# Designing an antibody Fv against a muconolactone isomerase domain-containing protein from Corynebacterium

Target: MSNPYLVIIRATTPDDMDPEVRADLLQRTRDMLPAGFYQVVGQRSVAGILETEDIDAWVAQLPLAPWAEVEVTALRQR

Starting design, numbered sequentially along each chain: VH: QVQLVQSGAEVKKPGSSVKVSCKASGGSTSRYFISWVRQAPGQGLEWMGGITHGFSFTNYAQKFQGRVTITADESTSTAYMELSSLRSEDTAVYYCARAELGGIGIGFWGQGTLVTVSS VL: DIQMTQSPSSLSASVGDRVTITCRASQSVSRYLNWYQQKPGKAPKLLIYAASKLESGVPSRFSGSGSGTDFTLTISSLQPEDFATYYCQQTYSFPYTFGQGTKVEIK

A model of the two together, with the target as the first chain:
């Protein structure tokens, strides 16, 4: 039931967001990420492989989701 | 100076659908999160769902999943909430509301739209 | 879903009284707790966000405290314009649930 996805998350928070709120959203989102996510060099984004039964539900629960671009690409073995 | 102006009151028959609009004016046009909240007569506030304006993110409360659709039109700065399969229990004032400061406080509210469902 | 429970459901108080309303979350919401005031026929008005931060333009007699699961709204000296219904709301995780409300009546 679980499927692998390439997930790229880029923060696109508004310029006028409270800095404490932004920092908290970033940290809570980071805490939700499984091991093996990497900072994308030269970008404000992280990338990794996520295995889940419901990728849409997972994305919808990210603290940063309302203010992030989340790219999802389904993967298969081989 | 953000202002949210909603569409006018509606009277609907059971089984039909309603689509309420929420037009933002004033302030910045950057990305922001719009919530839809309803209040039945004499009752409390109930969060229905929301959308990030200028982005495709939506989230719906499970109670309304399958009956509610929230959309946005960037060109007109307008969000929409459509509720289908209406019942008398859906009679309520429907509010749109914009979160301040990245979703912590919801400081900008529309005037509310009364939707009455009766035969 | 995180359930928010307010106490009391209603209260009567006199002008000048100190009023305290509590809100309890079914699980931790950290500091992501808002308080709203609503008068009949009007949209809710944000008073307090992030548990204790006063919204711009809100009188200083309103204050909020707490974190985690237990939160308090205090009106230090009730004014005639303060009779209304008050709601707490968590914005920690979706869905952003409200408490059932506390009606504050004069007398």
């Amino acid at each position: 039931m679980s499927n692998p996805y390439l997930v790229i998350i880029r923060a696109t928070t508004p310029d006028d967001m409270d800095p404490e709120v932004r920092a908290d959203l970033l940290q809570r989102t980071r805490d939700m990420l499984p091991a093996g996510f990497y900072q994308v060099v030269g970008q404000r984004s992280v990338a990794g492989i996520l295995e889940t039964e419901d990728i849409d539900a997972w994305v919808a629960q990210l603290p940063l989701a309302p203010w992030a671009e989340v790219e999802v690409t389904a993967l298969r073995q081989r | 100076q953000v202002q949210l102006v909603q569409s006018g009151a509606e009277v609907k028959k059971p089984g039909s659908s309603v689509k309420v609009s929420c037009k933002a004016s004033g302030g910045s046009t950057s990305r922001y999160f719009i919530s839809w909240v309803r209040q039945a007569p004499g009752q409390g506030l109930e969060w229905m769902g929301g959308i990030t304006h200028g982005f495709s993110f939506t989230n719906y409360a499970q109670k309304f999943q399958g009956r509610v659709t929230i959309t946005a039109d960037e060109s007109t700065s307008t969000a929409y909430m459509e509720l289908s399969s209406l019942r008398s229990e859906d009679t309520a004032v429907y509010y749109c509301a914009r979160a301040e400061l990245g979703g912590i406080g919801i400081g900008f509210w529309g005037q509310g739209t009364l939707v009455t469902v009766s035969s | 879903d995180i359930q928010m429970t307010q106490s009391p459901s209603s209260l009567s108080a006199s002008v000048g009284d100190r009023v305290t309303i509590t809100c309890r979350a079914s699980q931790s919401v950290s500091r992501y707790l808002n308080w709203y005031q609503q008068k009949p026929g009007k949209a809710p008005k944000l008073l307090i966000y992030a548990a204790s931060k006063l919204e711009s333009g809100v009188p200083s007699r309103f204050s909020g405290s707490g974190s985690g699961t237990d939160f308090t709204l205090t009106i230090s000296s009730l004014q005639p314009e303060d009779f209304a219904t008050y709601y707490c709301q968590q914005t920690y995780s979706f869905p952003y649930t409200f408490g059932q409300g506390t009606k504050v009546e004069i007398k």

All structures and binding outcomes here are computed predictions, not laboratory measurements.

## Round 1: heavy F33R

Q: Does heavy F33R retain, exceed or fall short of the starting design's predicted binding?

A: It falls short, so the starting design stays. In CDR-H1, phenylalanine grazes target P66 and W67, while arginine cannot be placed reliably. A charge may suit this nonpolar patch poorly.

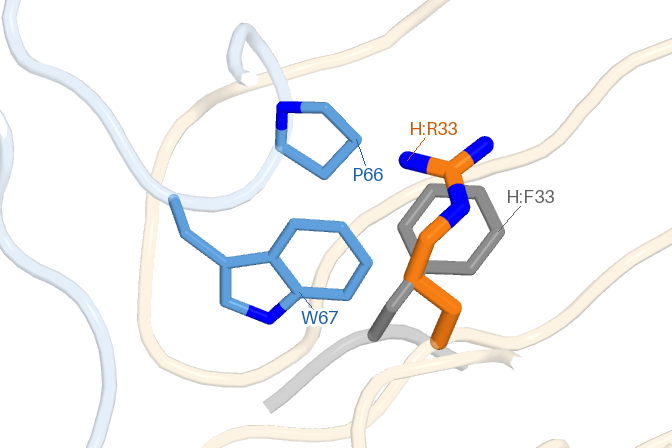
Heavy F33R near target P66 and W67, with the old side chain gray, the new one orange and the target blue. Only one of the repeated predictions is pictured each time, with dashes for its possible hydrogen bonds; a bond that most other predictions lack is treated as absent in the text.

## Round 2: heavy F55V, G102K and I104L

Q: After these substitutions, how well does the antibody bind?

A: Probably far better, and all three carry forward. In CDR-H3, L104 keeps isoleucine's contact with target V21 and adds W67, while K102, like glycine, only skims the surface. In CDR-H2, V55 still rests against target A68 and E69. Heavy Y32 gains a hydrogen bond to target D16, and heavy L101 settles against P14 and M17. Broader nonpolar packing may explain the gain, but no substitution can be credited alone.

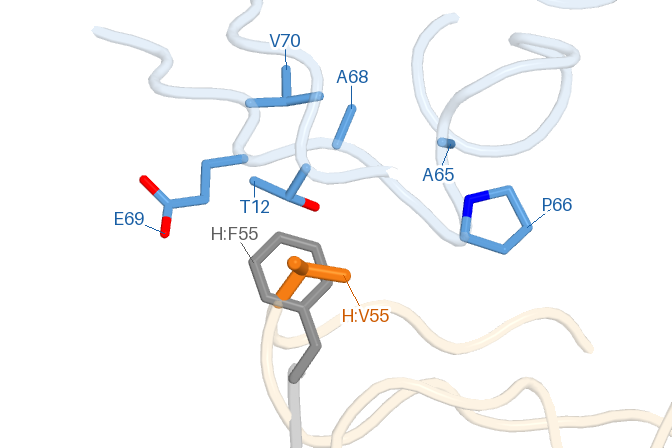
Heavy F55V near target A68 and E69.

## Round 3: heavy A99L

Q: What does heavy A99L do to binding?

A: It strengthens predicted binding and is kept. This CDR-H3 alanine has no lasting contact, whereas leucine reaches target W67, plausibly covering more of its ring. Heavy R31 also gains packing against target P14 and a backbone hydrogen bond to W67.

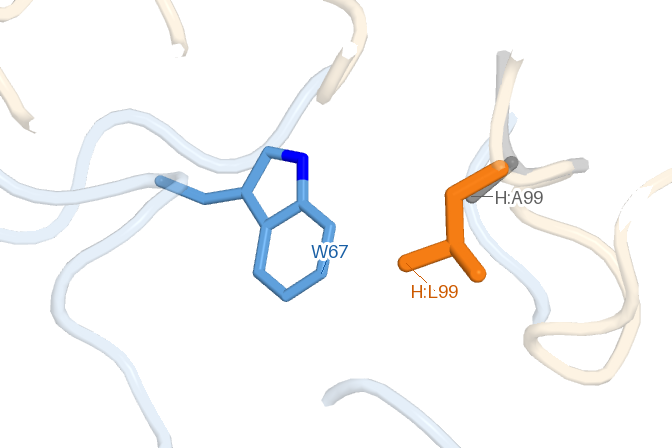
Heavy A99L beside target W67.

## Round 4: heavy R31H, F33L and K102S

Q: Does this variant become less sticky toward the target?

A: No, it is predicted to be about as sticky, and is not adopted. Histidine preserves heavy R31's contacts with target P14 and W67 but loses its salt bridge to D16. Heavy L33 gives up packing against target P66 and merely brushes W67. Heavy S102 stays peripheral, as lysine does. The salt bridge appears dispensable in this combination.

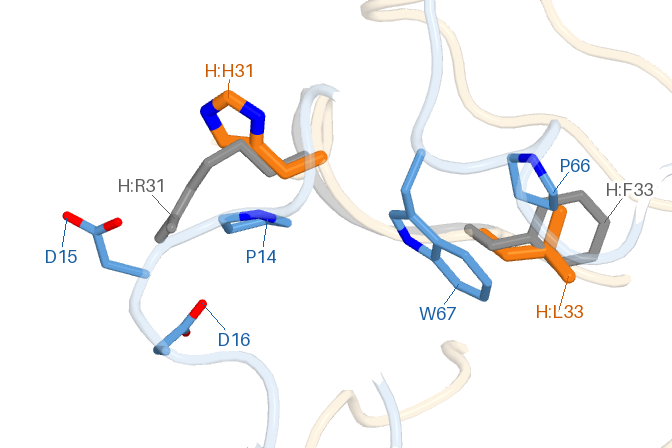
Heavy R31H and F33L near target P14, D16, P66 and W67.

## Round 5: light F94Y

Q: Does light F94Y retain, exceed or fall short of the best design so far?

A: Its predicted binding falls short, so phenylalanine stays. That CDR-L3 ring lies against target P66, whereas tyrosine only grazes A60, L62, P63 and P66. The added hydroxyl may displace the ring without finding a partner.

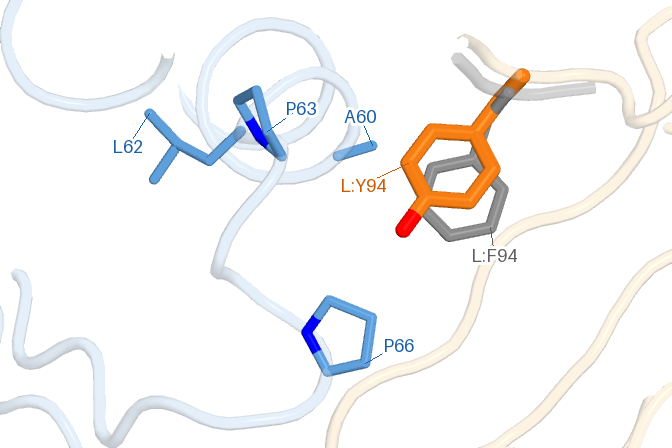
Light F94Y near target A60, L62, P63 and P66.

## Round 6: heavy F33E

Q: After heavy F33E, how well does the antibody bind?

A: Probably far less well, and it is dropped. Phenylalanine's packing against target P66 disappears, and glutamate makes no lasting contact. Heavy R31 also loses target P14 and W67. Together with round 1, this suggests that neither charge suits the site.

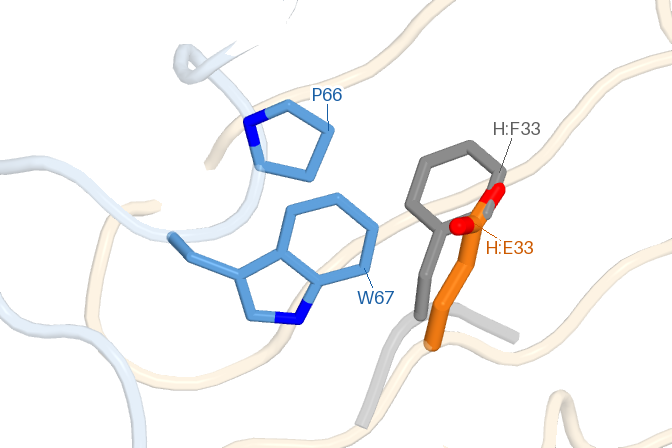
Heavy F33E near target P66 and W67.

## Round 7: heavy F57L

Q: What does heavy F57L do to binding?

A: It greatly weakens predicted binding and is discarded. The CDR-H2 phenylalanine covers target A65 and P66, but leucine reaches only A65. Heavy R31 shifts toward target T12 and E69, and heavy V55 loses A68. An aromatic face probably fits the proline better.

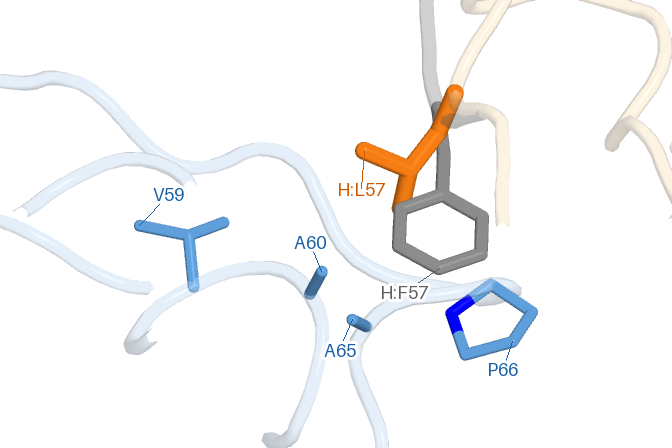
Heavy F57L beside target A65 and P66.

## Round 8: heavy R31L and light Y32E

Q: Does this pair make the antibody less sticky?

A: Yes, far less in the prediction, and neither is kept. Heavy L31 loses arginine's contacts with target P14, D16 and W67. In CDR-L1, tyrosine packs against and hydrogen-bonds to target D24. Glutamate instead forms a salt bridge with R28 but puts negative charge beside D24. Either substitution could be responsible.

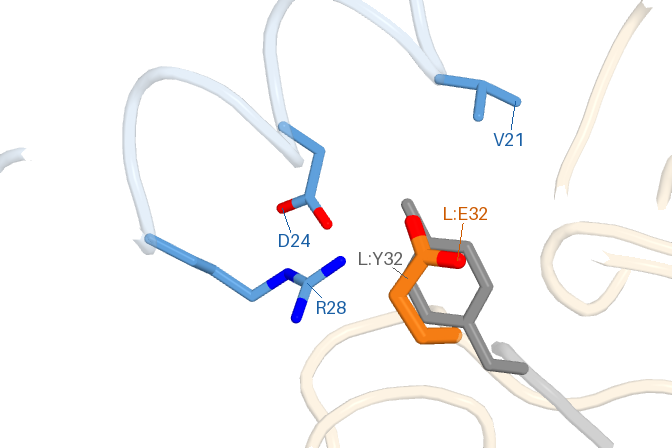
Light Y32E near target D24 and R28.

## Round 9: heavy Y32H and V55M

Q: Does this variant retain, exceed or fall short of the best design so far?

A: It roughly retains predicted binding and is not adopted. Heavy Y32 by now only brushes target D16, so histidine's lack of contact probably costs little. Methionine rests against target A68 as valine does.

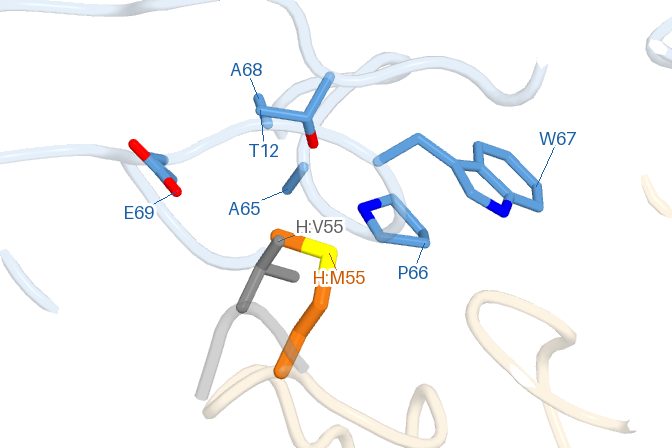
Heavy V55M near target A68.

## Round 10: light Y32M

Q: After light Y32M, how well does the antibody bind?

A: Probably far less well, so tyrosine stays. Methionine lies against target V21, abandoning both the packing and the hydrogen bond at D24. New salt bridges from light R31 to target E20 and light K53 to D18 do not compensate. The tyrosine's ring and hydroxyl seem well matched to the aspartate.

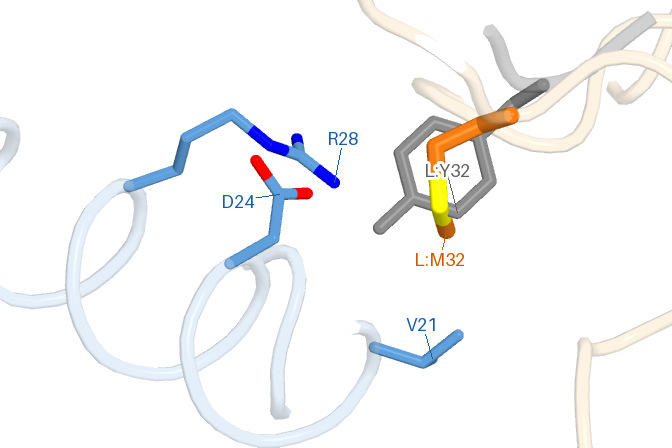
Light Y32M near target V21 and D24.

## Round 11: heavy T52L, V55L and I106L

Q: What do these substitutions do to binding?

A: They sharply weaken predicted binding and are dropped. In CDR-H2, leucine 52 packs against target P66 and W67 but cannot supply threonine's hydrogen bond to the P66 backbone. Heavy L55 loses target A68, and heavy 106 makes no lasting contact either way. The missing bond is a plausible cause, though it is not isolated.

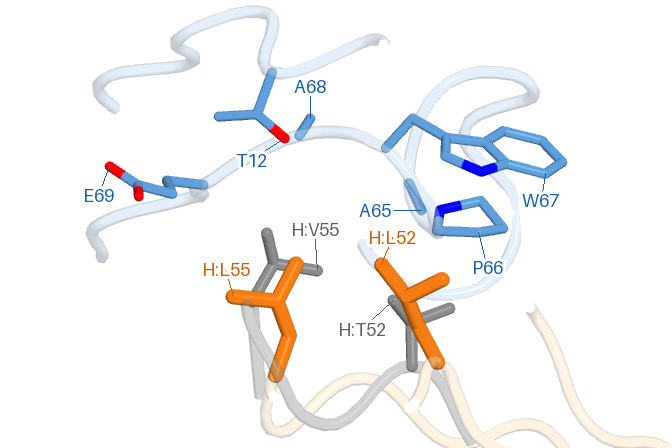
Heavy T52L and V55L near target P66, W67 and A68.

## Round 12: heavy F33W and L104I

Q: Does this pair make the antibody less sticky?

A: Yes, it is modelled as much less sticky, and neither is kept. Heavy W33 still meets target P66, but heavy I104 holds only V21, losing W67. Heavy R31 and V55 also lose contacts. Tryptophan's bulk, isoleucine's different branching or both may disturb the fit.

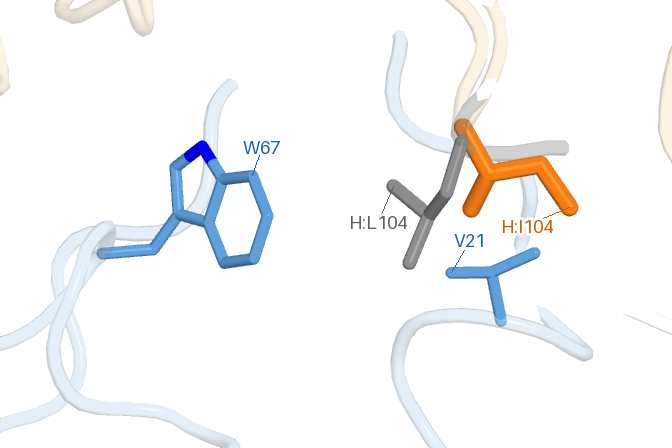
Heavy L104I beside target V21 and W67.

## Round 13: heavy F57Y and light F94R

Q: Does this variant retain, exceed or fall short of the best design so far?

A: It exceeds it in predicted binding, and both carry forward. Heavy Y57 keeps target A65 and P66, adding packing against A60 and a hydrogen bond to its backbone. Light R94 keeps target P66 and hydrogen-bonds to the backbone of A60 and L62. Both side chains can donate to backbone carbonyls, as phenylalanine cannot, though their separate contributions are unknown. The gain comes despite heavy R31 losing its bond to target W67.

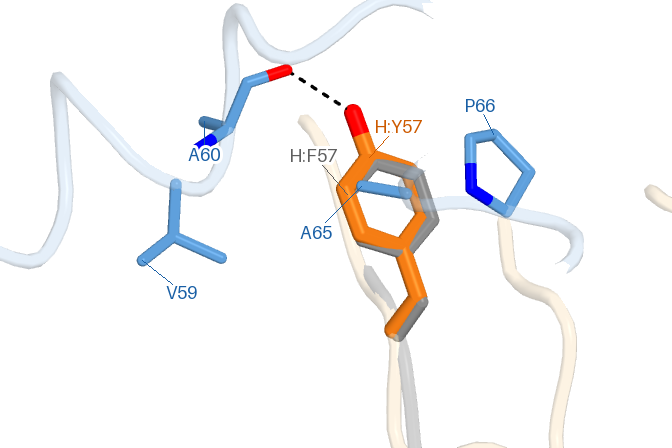
Heavy F57Y near target A60, A65 and P66.

## Round 14: heavy Y57F, light R31S and light R94F

Q: After these substitutions, how well does the antibody bind?

A: Probably less well, so none is kept. The restored phenylalanines still meet target P66 but lose the hydrogen bonds to A60 and L62. Light 31 has no lasting contact as either residue, which points to those bonds as the likelier cause.

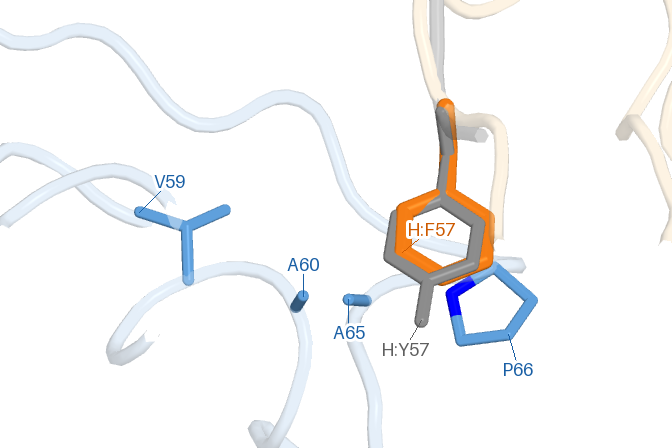
Heavy Y57F near target A60, A65 and P66.

## Round 15: heavy T52N

Q: What does heavy T52N do to binding?

A: Nothing notable; predicted binding holds steady, and threonine stays. Asparagine loses the packing against target P66 but preserves the hydrogen bond to its backbone, suggesting that the bond matters more.

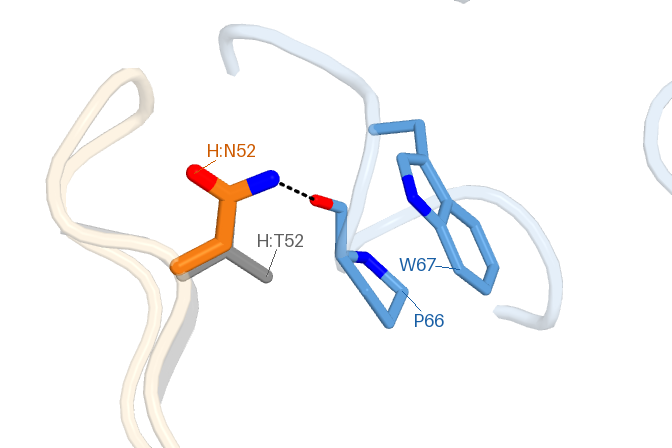
Heavy T52N beside target P66 and W67.

## Round 16: heavy T52N and light Y92F

Q: Does this pair make the antibody less sticky?

A: No, it is predicted to be about as sticky, and is not adopted. Heavy N52 again bonds to the target P66 backbone. In CDR-L3, F92 packs against target R28 and hydrogen-bonds to it through its own backbone, just as tyrosine does. The hydroxyl therefore seems unnecessary.

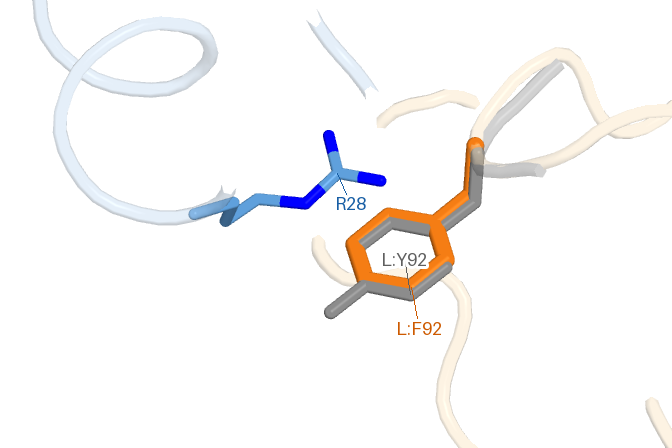
Light Y92F beside target R28.

## The resulting design

The best design overall comes from round 13 and carries heavy F55V, F57Y, A99L, G102K and I104L, plus light F94R. It is predicted to bind far better than the start, with a confidently modelled interface.

Sequence: VH: QVQLVQSGAEVKKPGSSVKVSCKASGGSTSRYFISWVRQAPGQGLEWMGGITHGVSYTNYAQKFQGRVTITADESTSTAYMELSSLRSEDTAVYYCARLELKGLGIGFWGQGTLVTVSS VL: DIQMTQSPSSLSASVGDRVTITCRASQSVSRYLNWYQQKPGKAPKLLIYAASKLESGVPSRFSGSGSGTDFTLTISSLQPEDFATYYCQQTYSRPYTFGQGTKVEIK

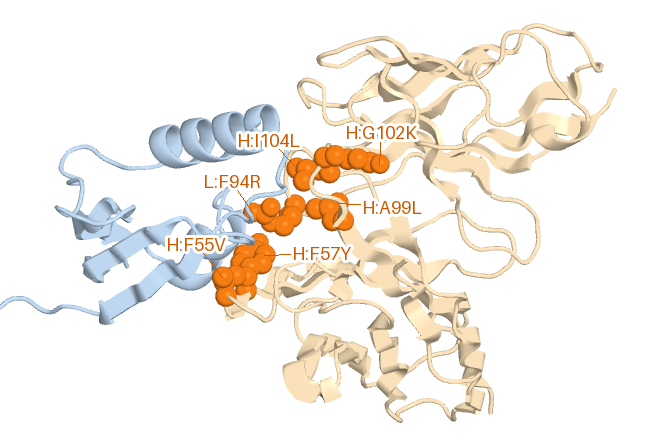
The final complex, with the target pale blue, the binder pale orange and side chains that differ from the start as orange spheres.

## What this target wants

The predictions favor nonpolar cover over target P14, M17, V21 and W67, supplied by leucines at heavy 99, 101 and 104. Around target P66, they favor phenylalanine at heavy 33 and an aromatic ring at heavy 57.

They also favor hydrogen-bond donors facing the target backbone: threonine or asparagine at heavy 52 for P66, and heavy Y57 with light R94 for A60 and L62. Light Y32 suits target D24, and either tyrosine or phenylalanine at light 92 suits R28. Heavy 31, 32, 55 and 102 tolerate some variation.

The predictions argue against a charge at heavy 33, leucine at heavy 57, tyrosine at light 94, and giving up light Y32, even where new salt bridges appear.